Q: What is the target, and where does the binder sit?

A: It is a thioredoxin family protein. The site is a largely acidic surface of helices and loops.

Q: Here is the target sequence: MVQMESDSELDRDDAAPDFELPGADGETHARDDFETDALLVVFTCNHCPYAKAKIDLLNEIAAEYDDLAVVGINPNDADAYPEDSFEAMREAVADGTVAYDAYLRDETGEVAAAYDAVCTPDPFLFGREDGEWRLRYHGRLDDALNPDDEPTELYIRDAVDAVLAGEDVEIPDRPSRGCSIKWPGE

And here is the starting minibinder, 68 residues long: NRRRRRSSSPAARRRRRRRRIRKLIIFIRYLRRLLRRSGGDSEEARRRRALIRAYIAITIRLLIRLLQ

This is the structural model for those sequences.
């Protein structure tokens, strides 16, 4: 397992790269299908301890915020990591392990590459402005850096609250720590 | 006033209601899983399970109200 910190060429106020991907719920979901005021796109997976440690937080904020869509995108090579297969994603949704608004399969890794995502979890929070999704926060979800740490600060809640209030996100984009993305064909 | 246009229309309110219903259905699945995985005989463990059961009950009541 290779630990990595997030780093992206995407900056605040940049437009969200497009996606149209199959979901573990059996439906295809596109970026513009989400009609909420905020959109949290998290590159994530089923096998990585860093990603697994954040599932409960993401499930809870997906339920708590009616005007936020939480979208998990799994880009990991399923041949190398069967736990990240589309079937495993469907099982995780069906049994309630993953309770996001959508959990999508990026089989080729093209969407992850377009976001310049490098690790799981890698969260990108967007706000809607004049029909466009604009990046408002690209940083760690909480202050728990290691899987066994207990968080004392839930940065993502503060960021979502600011976006939904139409305010600037004052929290700096501290890198998210996670497992390196397992790119297909590597 | 950029928010008024998105949240105030009748169509927007209906879409928001449907989204809320869907979120609650998904969340009930998660809460039931959380309860299934909760174990132990300590007073703390029993209190935690009781809190999860209460949360499920509240969520179901909210869902029923939204479906009316």
């Amino acid at each position: 397992m290779v630990q990595m910190e997030s780093d992206s060429e995407l900056d605040r106020d940049d437009a969200a790269p497009d996606f149209e991907l199959p979901g573990a719920d059996g439906e295809t979901h596109a970026r513009d299908d989400f009609e909420t005021d905020a959109l949290l796109v998290v590159f994530t997976c089923n096998h990585c301890p860093y990603a697994k440690a954040k599932i409960d937080l993401l499930n809870e904020i997906a339920a708590e915020y009616d005007d936020l869509a939480v979208v998990g995108i799994n880009p990991n090579d399923a041949d190398a990591y069967p736990e990240d297969s589309f079937e495993a994603m469907r099982e995780a949704v069906a049994d309630g392990t993953v309770a996001y608004d959508a959990y999508l399969r990026d089989e080729t890794g093209e969407v992850a590459a377009a976001y310049d995502a490098v690790c799981t979890p890698d969260p990108f929070l967007f706000g809607r402005e004049d029909g466009e999704w604009r990046l408002r926060y690209h940083g760690r979800l909480d202050d728990a850096l290691n899987p066994d740490d207990e968080p004392t600060e839930l940065y993502i809640r503060d960021a979502v609250d600011a976006v939904l209030a139409g305010e600037d996100v004052e929290i700096p984009d501290r890198p998210s720590r996670g497992c390196s993305i397992k790119w297909p064909g590597e | 006033n950029r928010r008024r246009r998105r949240s105030s229309s009748p169509a927007a309110r209906r879409r928001r209601r449907r989204r809320r219903i869907r979120k609650l259905i998904i969340f009930i699945r998660y809460l039931r899983r959380l309860l299934r995985r909760s174990g132990g005989d300590s007073e703390e463990a029993r209190r935690r399970r009781a809190l999860i059961r209460a949360y499920i009950a509240i969520t179901i009541r909210l869902l029923i109200r939204l479906l009316q």

How much is known from experiment?

A: Every structure and binding outcome here is computed, not measured.

Q: The binder's loop residue Arg6 lies against the target's Arg128. Would threonine in place of Arg6 likely compromise the binder's hold?

A: Unlikely; the predicted hold stays about the same. Thr6 makes no lasting contact, so separating those like charges apparently matters little. The starting design remains the best design so far, and only improvements carry forward.

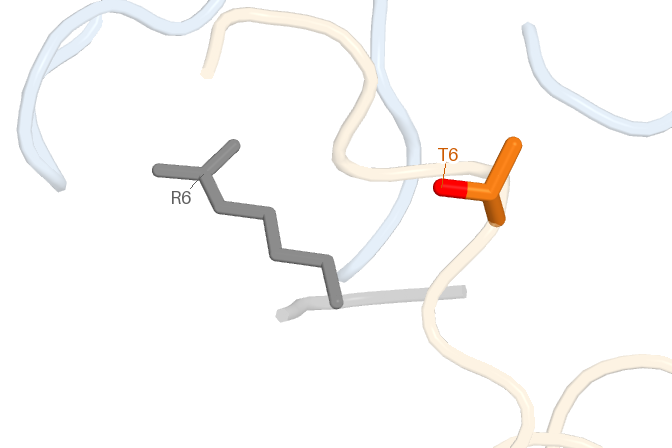
Threonine in place of Arg6, with the old side chain gray and the new one orange; target residues, blue elsewhere, are too distant to appear. Dashes in these pictures mark polar contacts in a single prediction; the text follows the consensus of the predictions, so the two can differ.

Q: The binder's Arg29 rests on the target's Ala94 and Gly96. Tell me plainly whether glutamate in its place helps or harms binding.

A: Harms, and badly, in the prediction. The binder shifts, and Glu29 only grazes target residues 94 to 96. A negative charge probably sits poorly near the target's Asp95.

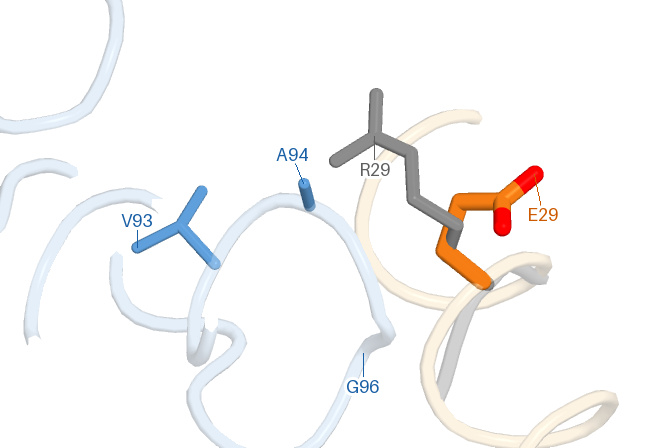
Glutamate in place of Arg29, with the target's Val93, Ala94 and Gly96.

Q: Would serine in place of Arg6, the neighbor of the target's Arg128, be a step backward?

A: No, the prediction is more like standing still. Like threonine, serine finds no steady partner, suggesting that this contact is dispensable.

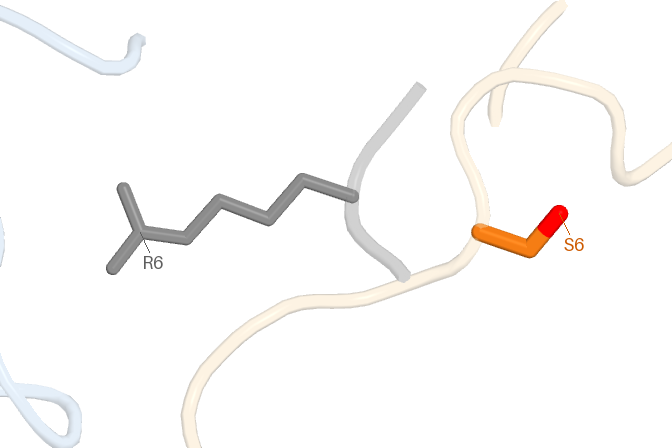
Serine in place of Arg6, with no target residue near enough to draw.

Q: A variant puts lysine in place of Phe27, phenylalanine in place of Tyr30 and alanine in place of Arg46. Phe27 touches the target's Ala63; Tyr30 meets its Asn59 and Ala99 and hydrogen-bonds to its Asp56; Arg46 has no steady partner. Would binding be expected to rise or fall?

A: Fall sharply, most likely. No reliable bound arrangement emerges. Losing the tyrosine hydroxyl may contribute, but the mutations' effects cannot be separated.

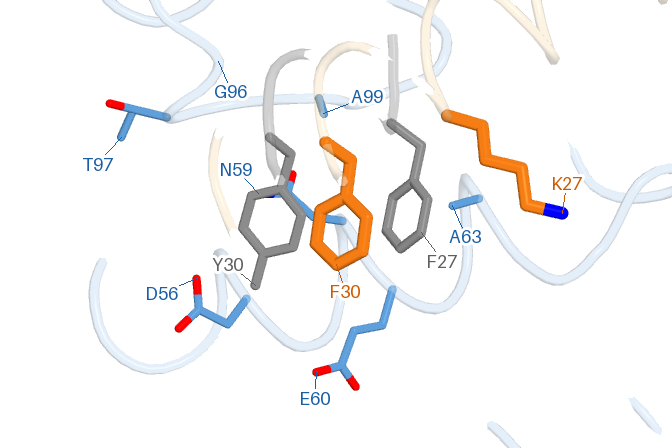
Phenylalanine in place of Tyr30 and lysine in place of Phe27, with target residues including Asp56, Asn59 and Ala63.

Q: Arg5 has no steady contact, Arg6 adjoins the target's Arg128, and Arg33 salt-bridges to its Asp95 and hydrogen-bonds to its Thr97. Would tyrosine in place of both Arg5 and Arg33, with alanine in place of Arg6, compromise the hold?

A: Yes, severely, by prediction; the binder cannot be placed with confidence. Position 33 is the natural suspect given its contacts, though this variant does not isolate it.

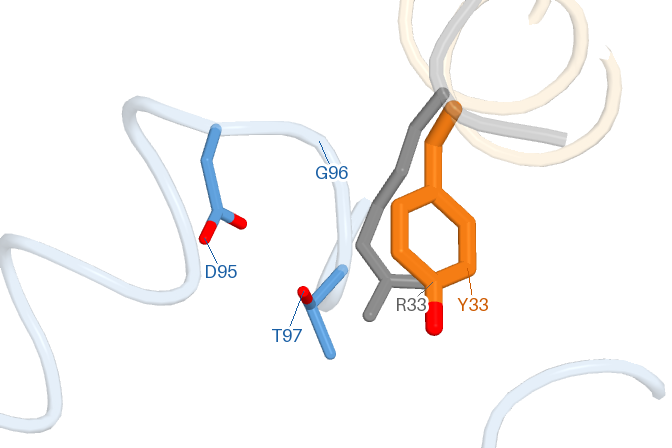
Tyrosine in place of Arg33, with the target's Asp95, Gly96 and Thr97.

Q: Take tyrosine in place of Arg6, asparagine in place of Arg19 and tryptophan in place of Arg33. Arg19 touches the target's Thr36, bonds to its Asp66 backbone and pairs with its Asp67. Does this help or harm?

A: It harms predicted binding greatly, leaving no dependable pose. Asparagine is short and neutral, and tryptophan is bulky; either could contribute.

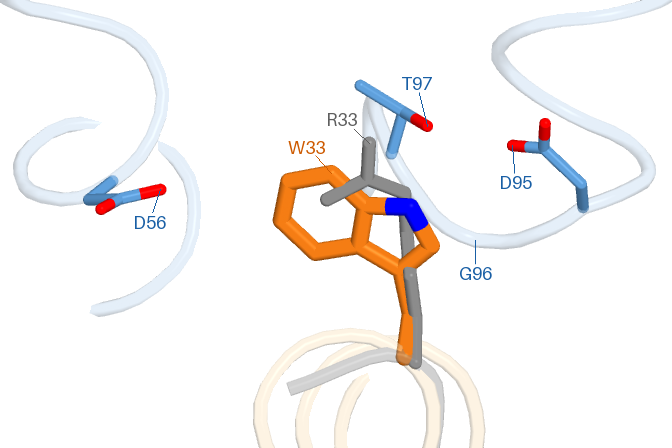
Tryptophan in place of Arg33, with the target's Asp56, Asp95, Gly96 and Thr97.

Q: Arg3 brushes the target's Ala165 and Gly166, and Phe27 its Ala63. Lys23 hydrogen-bonds to the target backbone at Ala62, Tyr65 and Leu68, and pairs with Asp101. Would serine in place of Arg3, isoleucine in place of Lys23 and tyrosine in place of Phe27 be a step backward?

A: Yes, modelled binding worsens greatly, and the binder's position becomes uncertain. Isoleucine cannot supply lysine's polar bonds, a plausible cause, though the other mutations may share the blame.

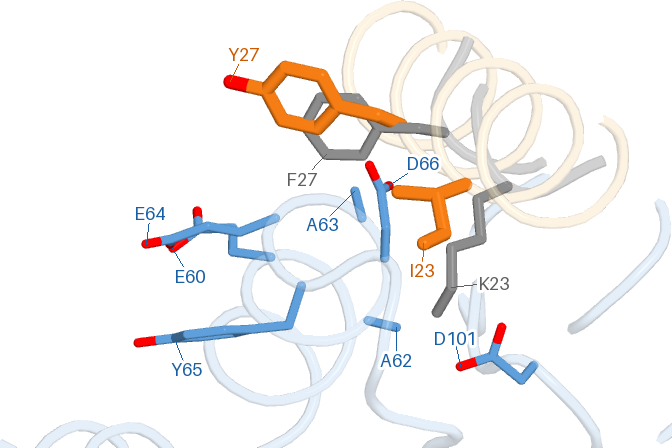
Isoleucine in place of Lys23 and tyrosine in place of Phe27, with target residues including Ala62, Ala63, Tyr65 and Asp101.

Q: Relative to the best design so far, would arginine in place of Lys23 alone, at that same backbone site, raise or lower binding?

A: Lower it steeply, by prediction, with no convincing complex. Charge alone seems insufficient: lysine's compact tip probably fits among backbone oxygens where arginine's broad, flat group cannot.

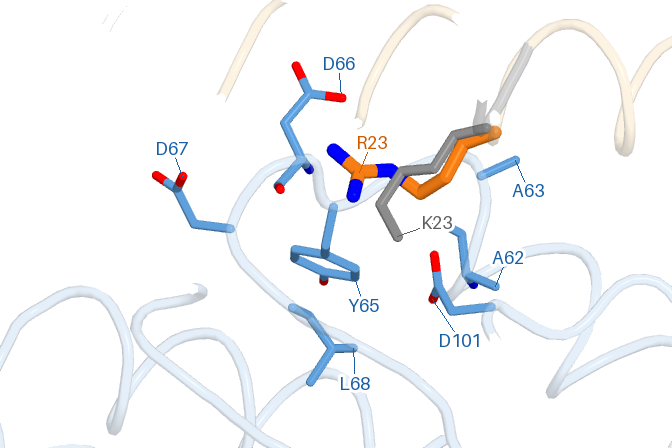
Arginine in place of Lys23, with target residues including Ala62, Tyr65, Leu68 and Asp101.

Q: Arg15 pairs with the target's Glu35, Arg16 skims its Asp67, and Arg22 engages its Asp25 and the Asp101 backbone. Would methionine in place of Arg15, lysine in place of Arg16 and glycine in place of Arg22 compromise the hold?

A: Yes, the computed hold is far weaker, with no settled pose. Lost salt bridges could be responsible, as could glycine loosening the helix.

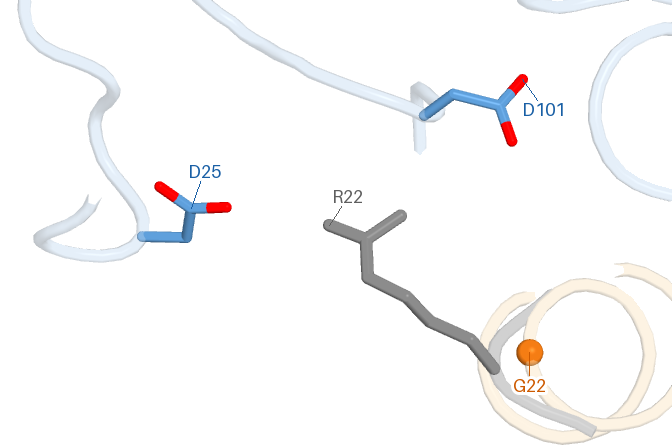
Glycine in place of Arg22, with the target's Asp25 and Asp101.

Q: Tell me plainly whether lysine in place of Arg15, the partner of the target's Glu35, helps or harms.

A: Harms, heavily, according to the prediction, which cannot place the binder reliably. The charge is preserved, so arginine's reach or its paired hydrogen bonding may be what counts.

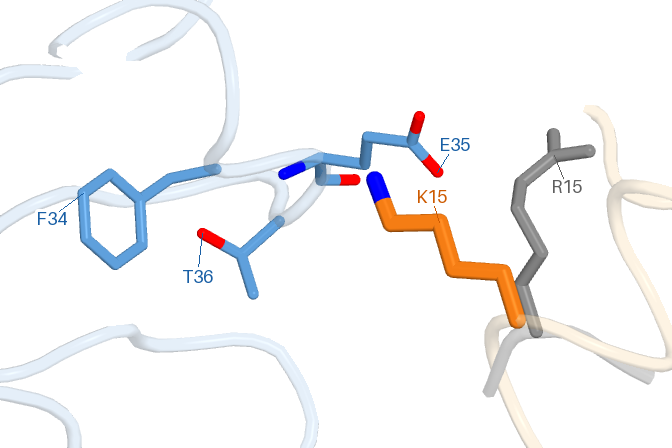
Lysine in place of Arg15, with the target's Phe34, Glu35 and Thr36.

Q: Would alanine in place of Arg5, serine in place of Arg6 and methionine in place of Tyr30, which bonds to the target's Asp56, be a step backward?

A: Yes, predicted binding is much worse, and no trustworthy pose appears. Ser6 alone is neutral and Arg5 has no steady contact, so suspicion falls on losing tyrosine's ring and hydroxyl.

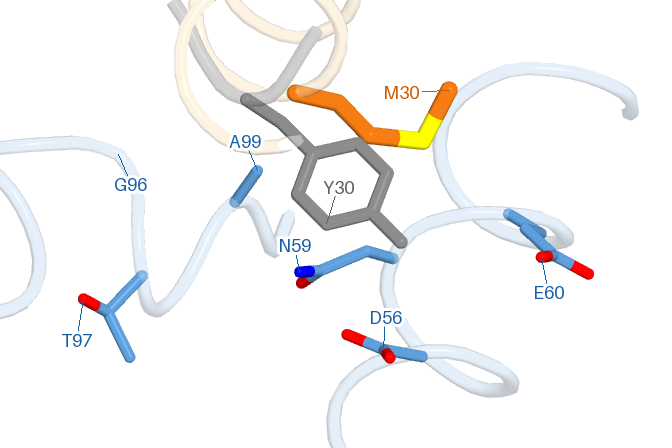
Methionine in place of Tyr30, with target residues including Asp56, Asn59 and Ala99.

Q: Arg33 lies along the target's Asp95, Gly96 and Thr97. Would histidine in its place be expected to raise or lower binding?

A: Raise it, most likely, making this the best design so far. His33 gives up the Asp95 salt bridge but still meets Gly96 and hydrogen-bonds to Thr97. The binder's Arg37 now pairs with the target's Asp56 and Tyr30 touches its Glu60, while Arg20 no longer rests on its Asp66. The compact ring may let neighboring side chains settle more favorably.

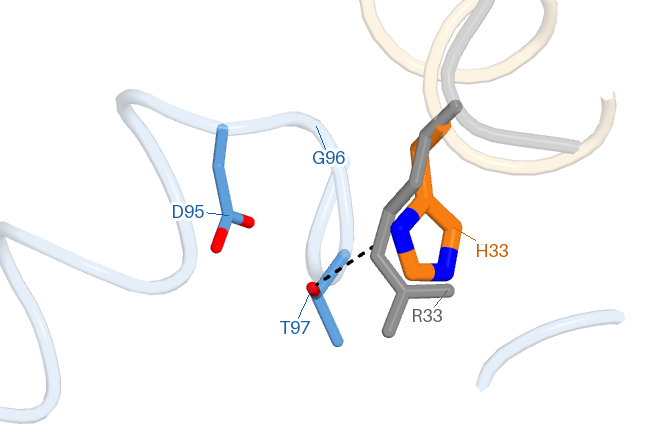
Histidine in place of Arg33, with the target's Asp95, Gly96 and Thr97.

Q: Keeping His33, add alanine in place of Ile26, threonine in place of Ser38 and arginine in place of Tyr55. Of the three, only Ile26 steadily touches the target, at Ala99. Would that compromise the hold?

A: Unlikely; the predicted hold tightens, and all three carry forward. The binder shifts, Ala26 still meets Ala99, Thr38 has no steady partner, and Arg55 on the second helix pairs with the target's Glu60. The binder's Arg20, Lys23 and Phe27 gain packing against the target's Asp66, Asp101 and Glu60 respectively, while Arg22 loses its bonds and Tyr30 loses one to Glu60. The new salt bridge or the smaller residue at 26 could explain the gain, but neither is isolated.

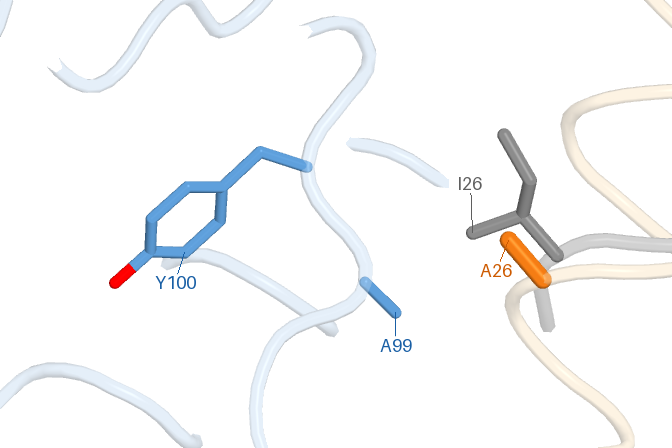
Alanine in place of Ile26, with the target's Ala99 and Tyr100.

Q: Asn1 makes no lasting target contact. Does leucine in its place help or harm?

A: Neither, really, as modelled. Leu1 also finds no partner, probably explaining the indifference, and it is not kept.

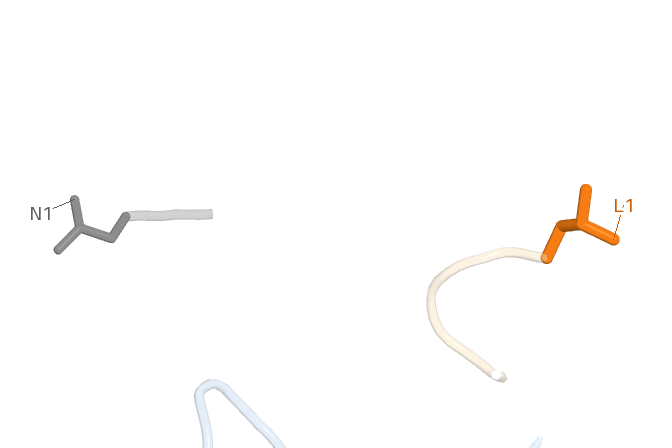
Leucine in place of Asn1, with no target residue near enough to draw.

Q: Phe27 now rests on the target's Glu60 and Ala63. Would lysine in its place, alone, be a step backward?

A: Yes, predicted binding worsens, so Phe27 stays. Lys27 keeps only the Ala63 contact. The binder's Tyr30 switches its hydrogen bond from the target's Asp56 to Glu60, and Lys23 loses packing against its Asp101. A broad ring seems more useful here than another positive charge.

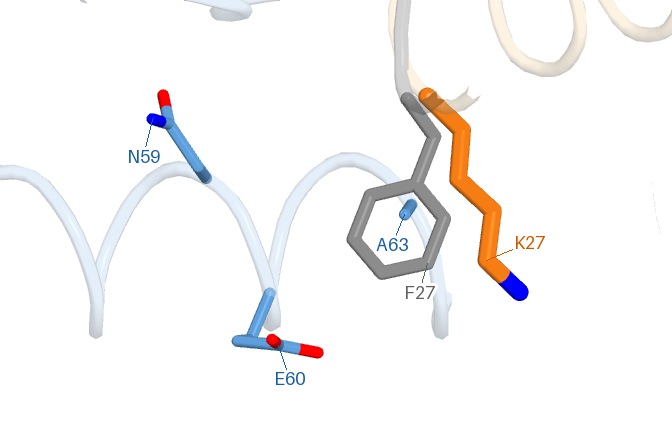
Lysine in place of Phe27, with the target's Asn59, Glu60 and Ala63.

Q: Which design is best overall?

A: The one carrying Ala26, His33, Thr38 and Arg55. It is predicted to bind far better than the start, with a confidently modelled interface. Its sequence is: NRRRRRSSSPAARRRRRRRRIRKLIAFIRYLRHLLRRTGGDSEEARRRRALIRARIAITIRLLIRLLQ

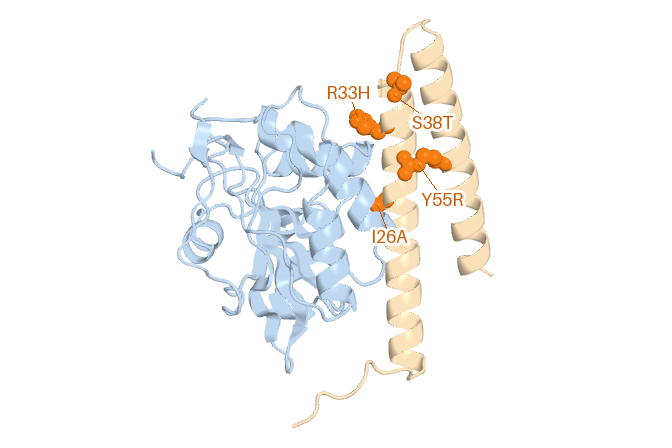
The whole final complex, with the target pale blue, the binder pale orange and side chains that differ from the start as orange spheres.

Q: What does this target want from a binder?

A: The predictions favor a helix with precisely placed positive side chains: arginine at 15 for the target's Glu35, and lysine at 23 for its backbone oxygens and Asp101. Arginines at 19, 37 and 55 pair with the target's Asp67, Asp56 and Glu60, while those at 20 and 36 bond to its backbone. Phenylalanine at 27 and tyrosine at 30 cover the target helix from Asp56 to Ala63, histidine at 33 suits its Gly96 and Thr97, and alanine suffices at 26. Positions 1 and 6 appear tolerant.

The predictions argue against a negative charge at 29, lysine at 27 and, less certainly, replacing Tyr30. They also warn against treating lysine and arginine as interchangeable at 15 and 23.